The target is a multi-ubiquitin domain-containing protein from Pseudomonadota, or possibly one domain of it.

Target sequence: MSVIVEAHLVRIHINRVACQSPNPTTGEALYAVADIAKHEKLYREVEGDEEDEQIPRDETPIHLTQDEHFYSQKVFDILVNGDDHEIDTKEITYARVVDLYLGSGGKPSNEYLVKYSLGPVENPSGTLAPGQKVKVKDGMRFRVAGTGES

Starting design, a 92-residue minibinder: SEQAERLQLDILALLLSFLRQGKYRAAKAIYAAFLAPQRQGGRMSPEVRRKYQAFEKRLKEDIARYGPLEERREEAEEEARERRSGRGDRRQ

Structure prediction before any mutation:
Amino acid sequence: MSVIVEAHLVRIHINRVACQSPNPTTGEALYAVADIAKHEKLYREVEGDEEDEQIPRDETPIHLTQDEHFYSQKVFDILVNGDDHEIDTKEITYARVVDLYLGSGGKPSNEYLVKYSLGPVENPSGTLAPGQKVKVKDGMRFRVAGTGES
Amino acid sequence: SEQAERLQLDILALLLSFLRQGKYRAAKAIYAAFLAPQRQGGRMSPEVRRKYQAFEKRLKEDIARYGPLEERREEAEEEARERRSGRGDRRQ
Repeated sequence: MSVIVEAHLVRIHINRVACQSPNPTTGEALYAVADIAKHEKLYREVEGDEEDEQIPRDETPIHLTQDEHFYSQKVFDILVNGDDHEIDTKEITYARVVDLYLGSGGKPSNEYLVKYSLGPVENPSGTLAPGQKVKVKDGMRFRVAGTGES
Repeated sequence: SEQAERLQLDILALLLSFLRQGKYRAAKAIYAAFLAPQRQGGRMSPEVRRKYQAFEKRLKEDIARYGPLEERREEAEEEARERRSGRGDRRQ
């Protein structure tokens, strides 16, 4: 039984540029077709309230739909209490940093003290208060500690 | 089969288009994903195999002549490994 009976060429759009691709394809191939830089990640636009799907840069099969849209985005590697996290925004909020801390096994608290260092020139170091956000930079460090009573 | 051969030819045409655009990594990635298994499994006709061999030679030449420095280095290293393996032997 031939596995390529379902294979065919489709048109897709990466960063608003139309490209032909075999379907199915792989993440490695999609990244190469669009010449996506090593420090950027490729995302598939999805409909509705769901977050766009990040495409892994590997050999995992990816099934395409005609005229699907993809885009690339710079990502930043930050540290939250020593744990690596990728973020895909130029700024990060207090709430998001706390969420990353909790997602990495941090102890829940009623309040948190969030400090940062090695940030960009706009905010090289400081304390991030609830409701605030700061610009991010590769290698930026966050320290989160619970300060409220449980 | 005729469907398999037609797809192989369509993909080869796409690869040639990538060469004309200077997209060598894309051509290599798509070849590795789709055509290499067909060739290794003996599912490629003599005519398609000849076209692929010509494409592979042209890809290597174009990278060496026009490719970015890093891709030229990668290709040179890959060719050196292939020469050692291919020249040193046809034995198993």

The target's site comprises loop residues V5 to A7 and P24 to T26, strand residues H8, L9 and Q20 to P22, and helical residues E28, A29, A32 and V33. Every structure here is modeled, and every binding effect is a prediction rather than a measurement.

## Variant 1

The binder takes D to Y at position 10 and L to K at position 14, both in helix 1. D10 grazes target L9, while L14 rests against target Q20 and P22. Do these replacements damage binding?

They do; predicted binding suffers, and the starting design stays. No reliable pose emerges, so a cost for putting charge beside target P22 is only a guess.

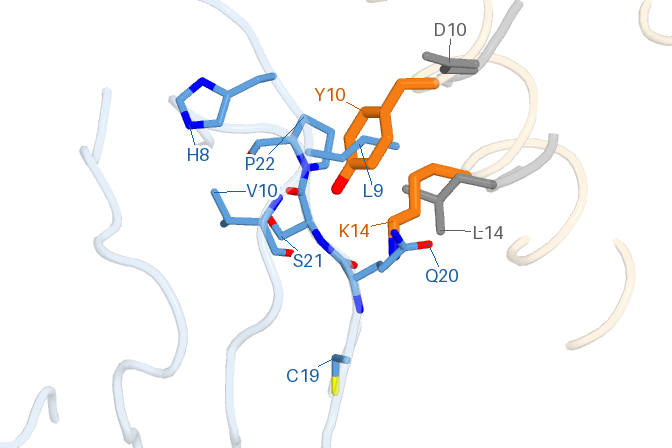
L14K and D10Y, overlaid on the earlier pose near target L9, Q20 and P22, with old side chains gray, new ones orange and target residues blue. The close-ups each come from a single predicted structure, whose polar contacts are dashed; the discussion ignores those that don't recur across predictions.

## Variant 2

Helix 1 takes A to R at position 4 and L to N at position 7. A4 has no lasting contact, and L7 touches target A7. True or false: the binder now binds less well?

False; it is predicted to bind far better and becomes the best design so far. R4 forms a salt bridge with target E6, and N7 meets target H8. The binder repositions, bringing its I11 against target A7 and L9. Polar side chains may suit this stretch, though neither replacement is tested alone.

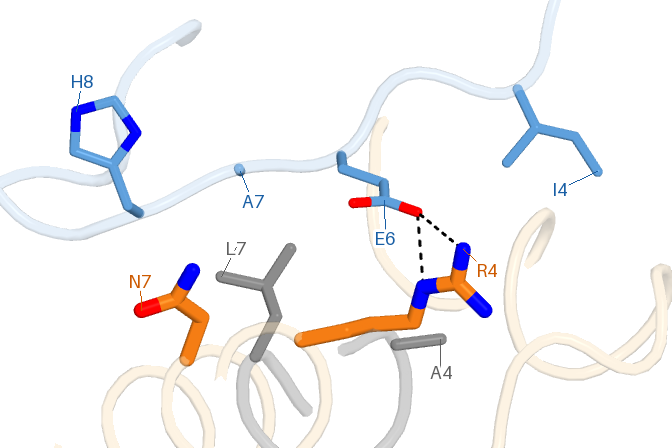
A4R and L7N beside target E6, A7 and H8.

## Variant 3

The replacements are N to Q at position 7 and R to E at loop position 90. N7 touches target H8, while R90 has no regular partner. How would you describe the impact on binding?

Negative, by prediction, so neither is kept. Q7 reaches target A7 as well as H8, but binder R43 loses its salt bridge to target E6. The longer amide may disturb that neighborhood.

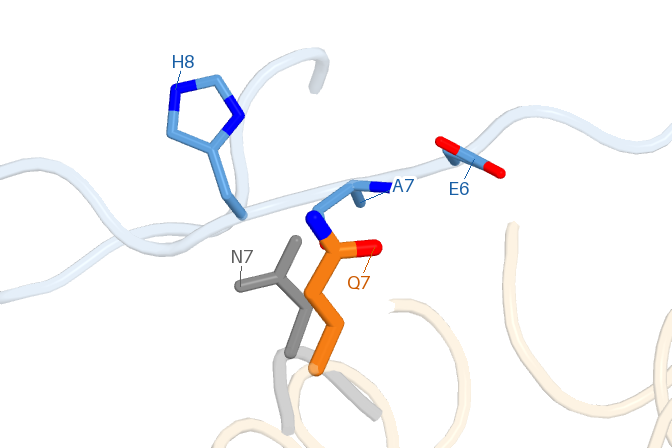
N7Q beside target E6, A7 and H8.

## Variant 4

Here D to P at position 10 joins A to S at position 29, in helix 2. D10 lies against target L9, and A29 against target E28 and A29. Does the pair loosen the binder's hold?

Yes, the modeled hold is reduced. S29 hydrogen-bonds to target T26, but P10 loses touch with the target, and binder R4 and N7 lose their salt bridge and contact, respectively. Proline, lacking a backbone NH, probably distorts helix 1.

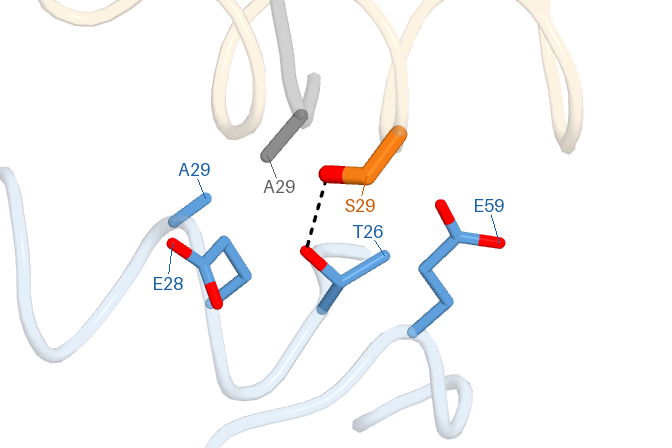
A29S among target T26, E28, A29 and E59.

## Variant 5

This variant combines D to Y at position 10 with S to K at loop position 85. D10 contacts target L9, and S85 skims target D138 and G139. Does the complex strengthen or weaken?

It is predicted to weaken greatly. The binder cannot be placed reliably, so contacts offer no explanation.

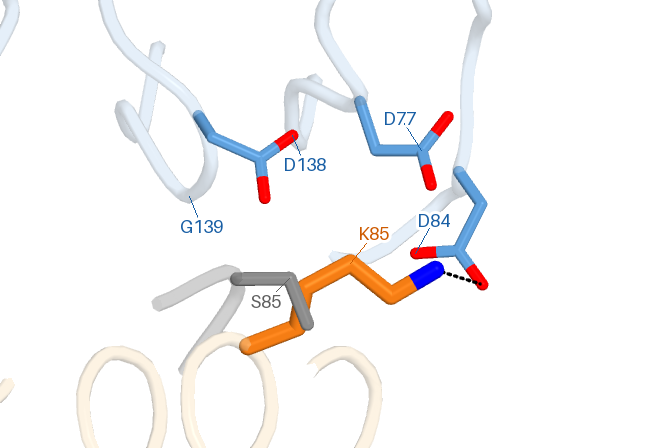
S85K with target D77, D84, D138 and G139.

## Variant 6

The binder takes A to L at position 26, in helix 2, and D to N at loop position 89. A26 nestles against target A32 and V33, while D89 has no stable contact. Is binding damaged?

It is; predicted binding suffers badly. L26 keeps the same neighbors, but the binder moves and its F18 leaves target V33. Leucine probably needs more room than these helices allow.

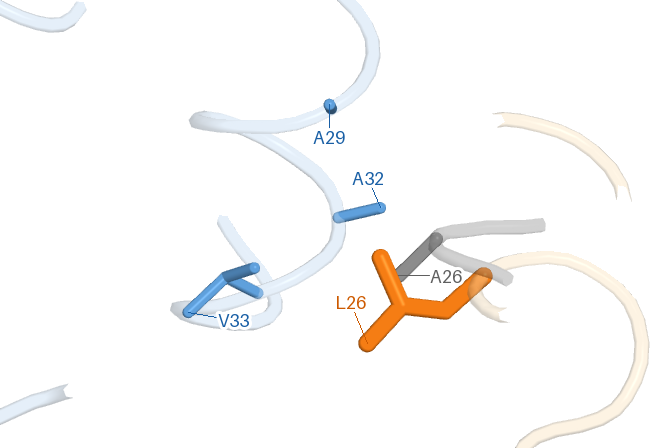
A26L facing target A29, A32 and V33.

## Variant 7

Now R to H at position 4 accompanies A to L at position 26. R4 pairs with target E6, and A26 touches target A32 and V33. True or false: this binds less well than the best design so far?

True; it is predicted to bind far less well. H4 trades the salt bridge for a hydrogen bond, and L26 also reaches target A29. The binder shifts, parting its L14 from target Q20. Crowding at position 26 is again a plausible cause.

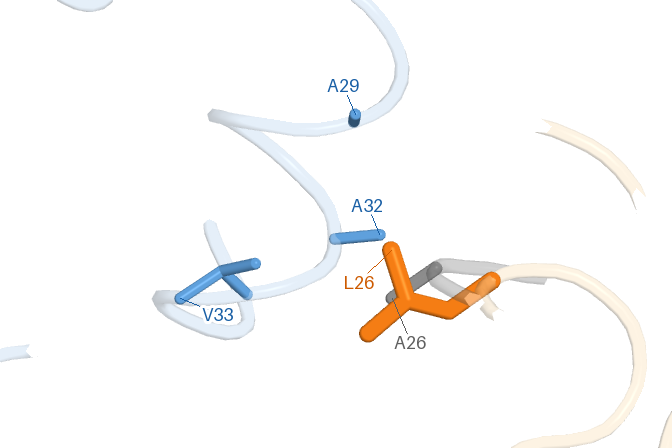
A26L with target A29, A32 and V33.

## Variant 8

The replacements are D to Y at position 10 and R to W at loop position 43. D10 touches target L9, while R43 contacts target I4 and forms a salt bridge with target E6. What is the likely impact?

Strongly negative, as modeled. In an altered pose, Y10 only brushes target L9, and W43 finds no lasting partner. Both added bulk and the lost charge pair may contribute.

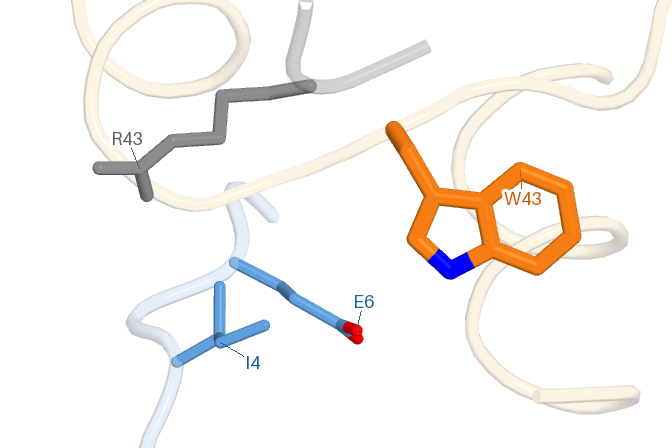
R43W with target I4 and E6.

## Variant 9

Here D to Y at position 10 comes with R to T at position 84, in helix 4. D10 meets target L9, and R84 has no consistent contact. Is the hold on the target reduced?

Yes, the predicted hold falls sharply, with no dependable pose. Every variant carrying Y10 fares worse whatever accompanies it, which casts suspicion on the tyrosine.

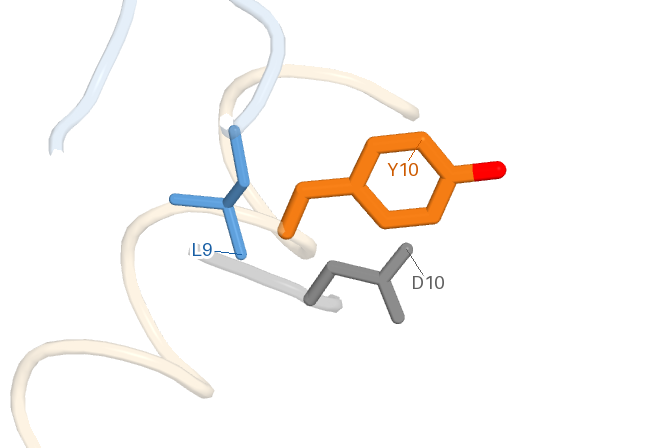
D10Y with target L9.

## Variant 10

This variant has A to M at position 26 and R to Y at position 84. Of the old residues, only A26 steadily touches the target, at A32 and V33. Does the pair strengthen or weaken the complex?

It greatly weakens the modeled complex. M26 meets target A32 and D35, and Y84 stays unengaged. As the binder moves, its F18 and K23 lose their interactions with target V33. Even a flexible side chain seems too large at position 26.

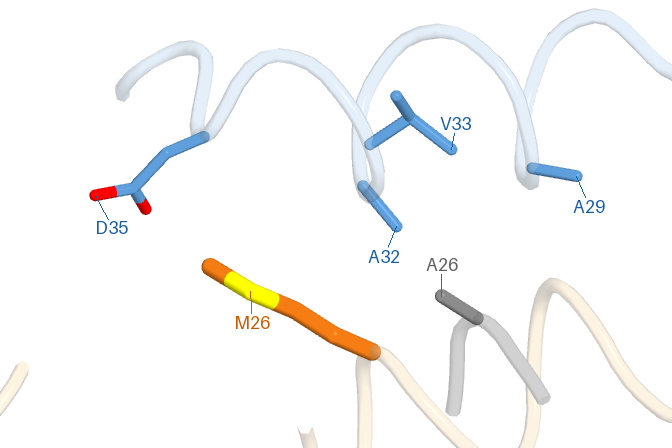
A26M near target A29, A32, V33 and D35.

## Variant 11

The binder takes I to M at position 11, in helix 1, and R to N at position 43. I11 lies against target A7 and L9, and R43 engages target I4 and E6. Do the replacements harm binding?

They do; computed binding drops steeply. M11 touches target L9 and P22, while N43 keeps target I4 but loses the salt bridge. Binder R81 also loses a bridge to target D77. Altered packing, lost charge pairs or both could be responsible.

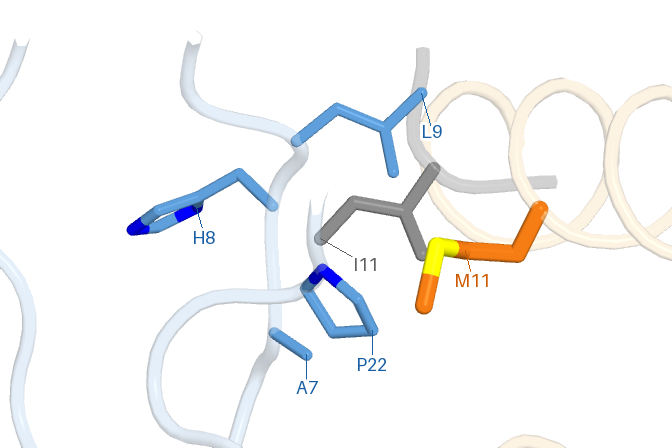
I11M among target A7, H8, L9 and P22.

## Variant 12

The replacements are I to R at position 30, in helix 2, and G to N at loop position 41. I30 sits against target P22 and A29, and G41 grazes target I4. True or false: binding falls below that of the best design so far?

True, and by a wide predicted margin. No trustworthy pose results, but a long, charged arginine plausibly fits this nonpolar patch poorly.

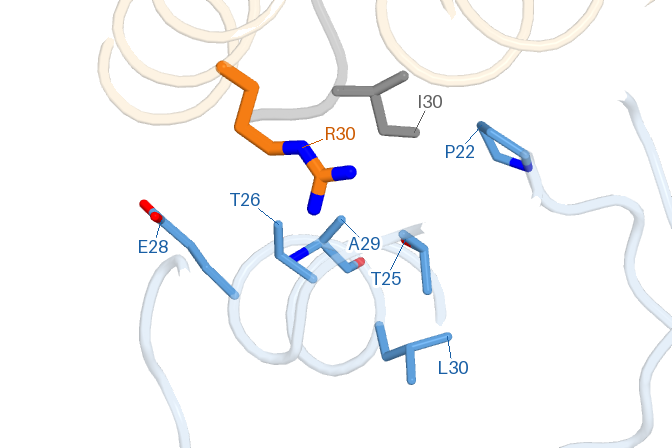
I30R, overlaid on the earlier pose near target P22, T26 and A29.

## Variant 13

Here D to I at position 10 joins S to Q at position 85. D10 touches target L9, and S85 brushes target D138 and G139. How would you describe the effect on binding?

Very negative, by prediction. I10 still meets target L9, and Q85 has no regular partner. In the shifted pose, binder I11 and L14 leave target L9 and Q20. A branched hydrophobic residue at position 10 may unseat its neighbors.

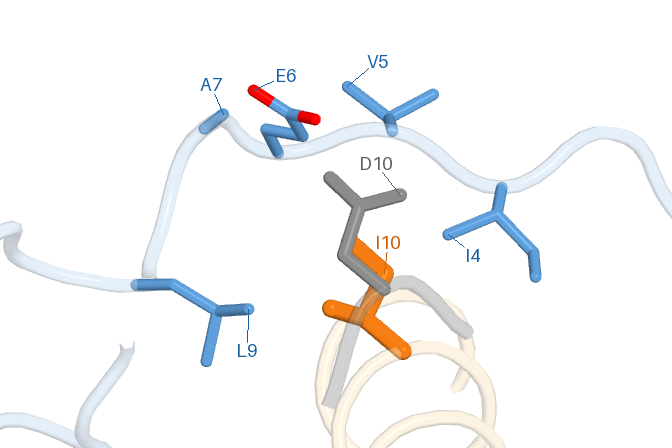
D10I near target V5, A7 and L9.

## Variant 14

This variant carries K to L at loop position 23 and F to K at position 34, in helix 2. K23 hydrogen-bonds to the backbone of target V33, and F34 covers target V5, P24, T25 and T26. Does the binder's grip loosen?

Yes, the expected grip is much weaker, and no pose is credible. Losing the aromatic surface, the hydrogen bond or both may be the cause.

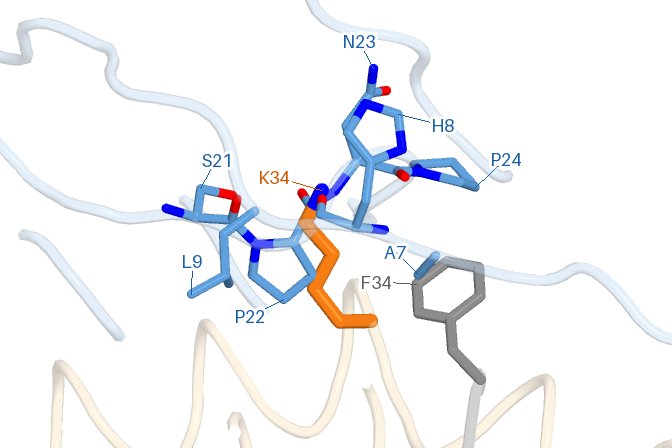
F34K, overlaid on the earlier pose near target A7, P22 and P24.

## Variant 15

Still building on variant 2, the binder takes I to T at position 30 and R to D at position 90. I30 contacts target P22 and A29, while R90 has no lasting contact. Is the complex strengthened or weakened?

It is predicted to be strengthened, making this the best design so far. T30 keeps target P22, and D90 stays unengaged. The binder resettles, with its I11, R25 and A33 gaining target P22, A32 and T25, respectively, though its K23 hydrogen bond disappears. The smaller threonine may let helix 2 seat better, but the charge reversal could also contribute.

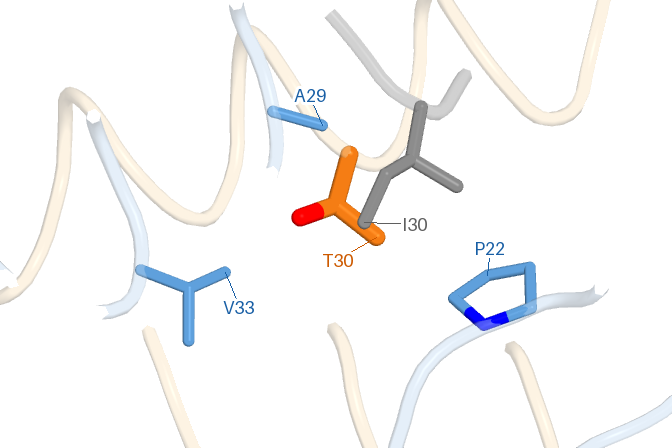
I30T beside target P22, A29 and V33.

## Variant 16

The replacements are R to L at position 4 and D to E at position 10. R4 forms a salt bridge with target E6, and D10 touches target L9. Does binding suffer?

It doesn't; predicted binding is about the same, and variant 15 stays. L4 and E10 keep those partners in a shifted pose, without the salt bridge. That bridge seems dispensable here, unless E10 offsets its loss.

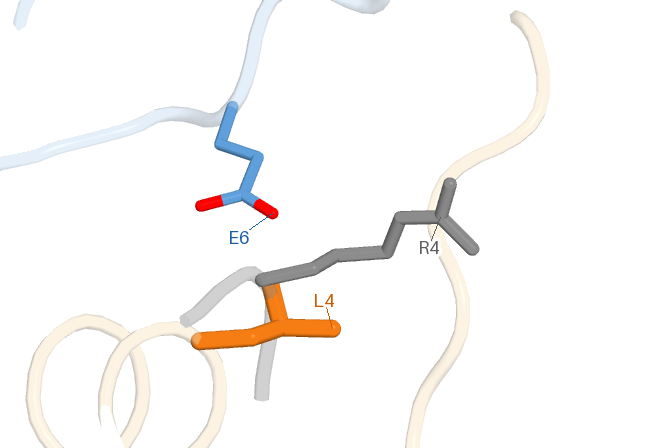
R4L beside target E6.

## Variant 17

Now I to V at position 11 accompanies G to Q at loop position 42. I11 touches target A7, L9 and P22, while G42 has no stable partner. True or false: the binder binds less well?

False; it is predicted to bind about as well, and neither replacement is kept. The pose adjusts, V11 retains only target L9, and Q42 remains unengaged. A smaller branched side chain apparently suffices.

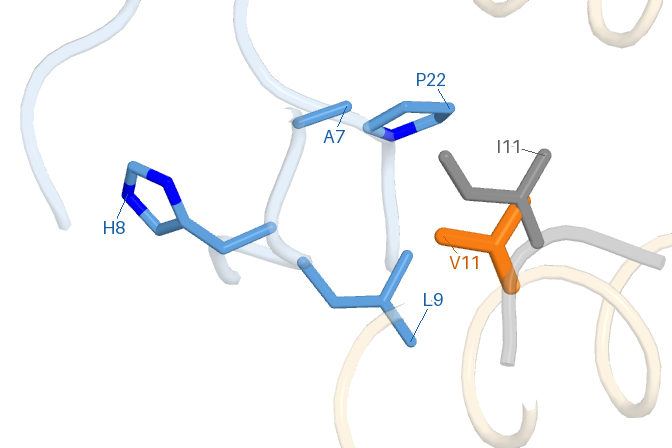
I11V near target A7, H8, L9 and P22.

## Variant 18

The binder takes A to E at position 29 and R to K at position 43. Its A29 rests on target E28 and A29, and R43 now only grazes target E6. What impact would you expect?

Negligible, according to the prediction, so neither is carried forward. The binder shifts, and K43 has no lasting contact. E29 adds target A32 but approaches the like charge of target E28, so packing and repulsion may cancel.

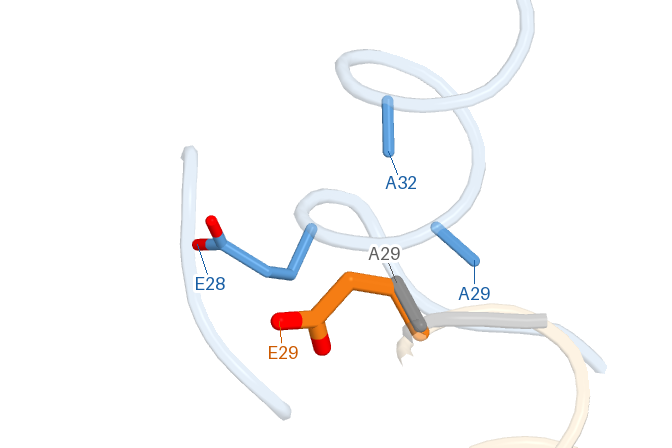
A29E facing target E28, A29 and A32.

## What this target wants

The best design overall is variant 15, carrying R4, N7, T30 and D90. It is predicted to bind far better than the start, through a confidently modeled interface.

Final sequence: SEQRERNQLDILALLLSFLRQGKYRAAKATYAAFLAPQRQGGRMSPEVRRKYQAFEKRLKEDIARYGPLEERREEAEEEARERRSGRGDDRQ

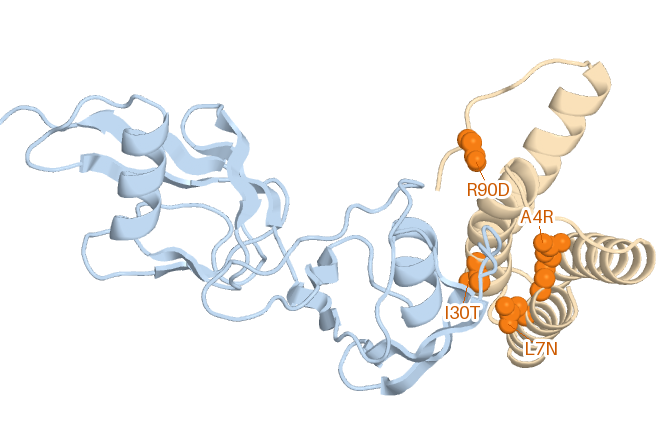
The whole final complex, with the target pale blue, the binder pale orange and side chains that differ from the start as orange spheres.

The binder's first two helices carry the interface. In helix 1, the predictions favor R4 and N7 together, facing target E6 and H8, although L4 is tolerated alongside E10. They favor an acidic residue at position 10 and branched, nonpolar I or V at position 11, both against target L9. Binder L14 and F18 supply hydrophobic contacts to target Q20 and V33.

In helix 2, the predictions favor compact side chains: alanine at position 26 against target V33, and threonine at position 30, tested only with D90, against target P22. Position 29 accepts alanine or, alongside K43, glutamate. Binder R25 meets target A32, binder A33 and P37 cover target P24 to T26, and the binder's aromatic F34 lies against target A7.

The predictions disfavor variants with Y, I or P at position 10, larger residues at position 26, or positive charge at positions 14, 30 and 34. Because the replacements all come in pairs, each preference remains an inference.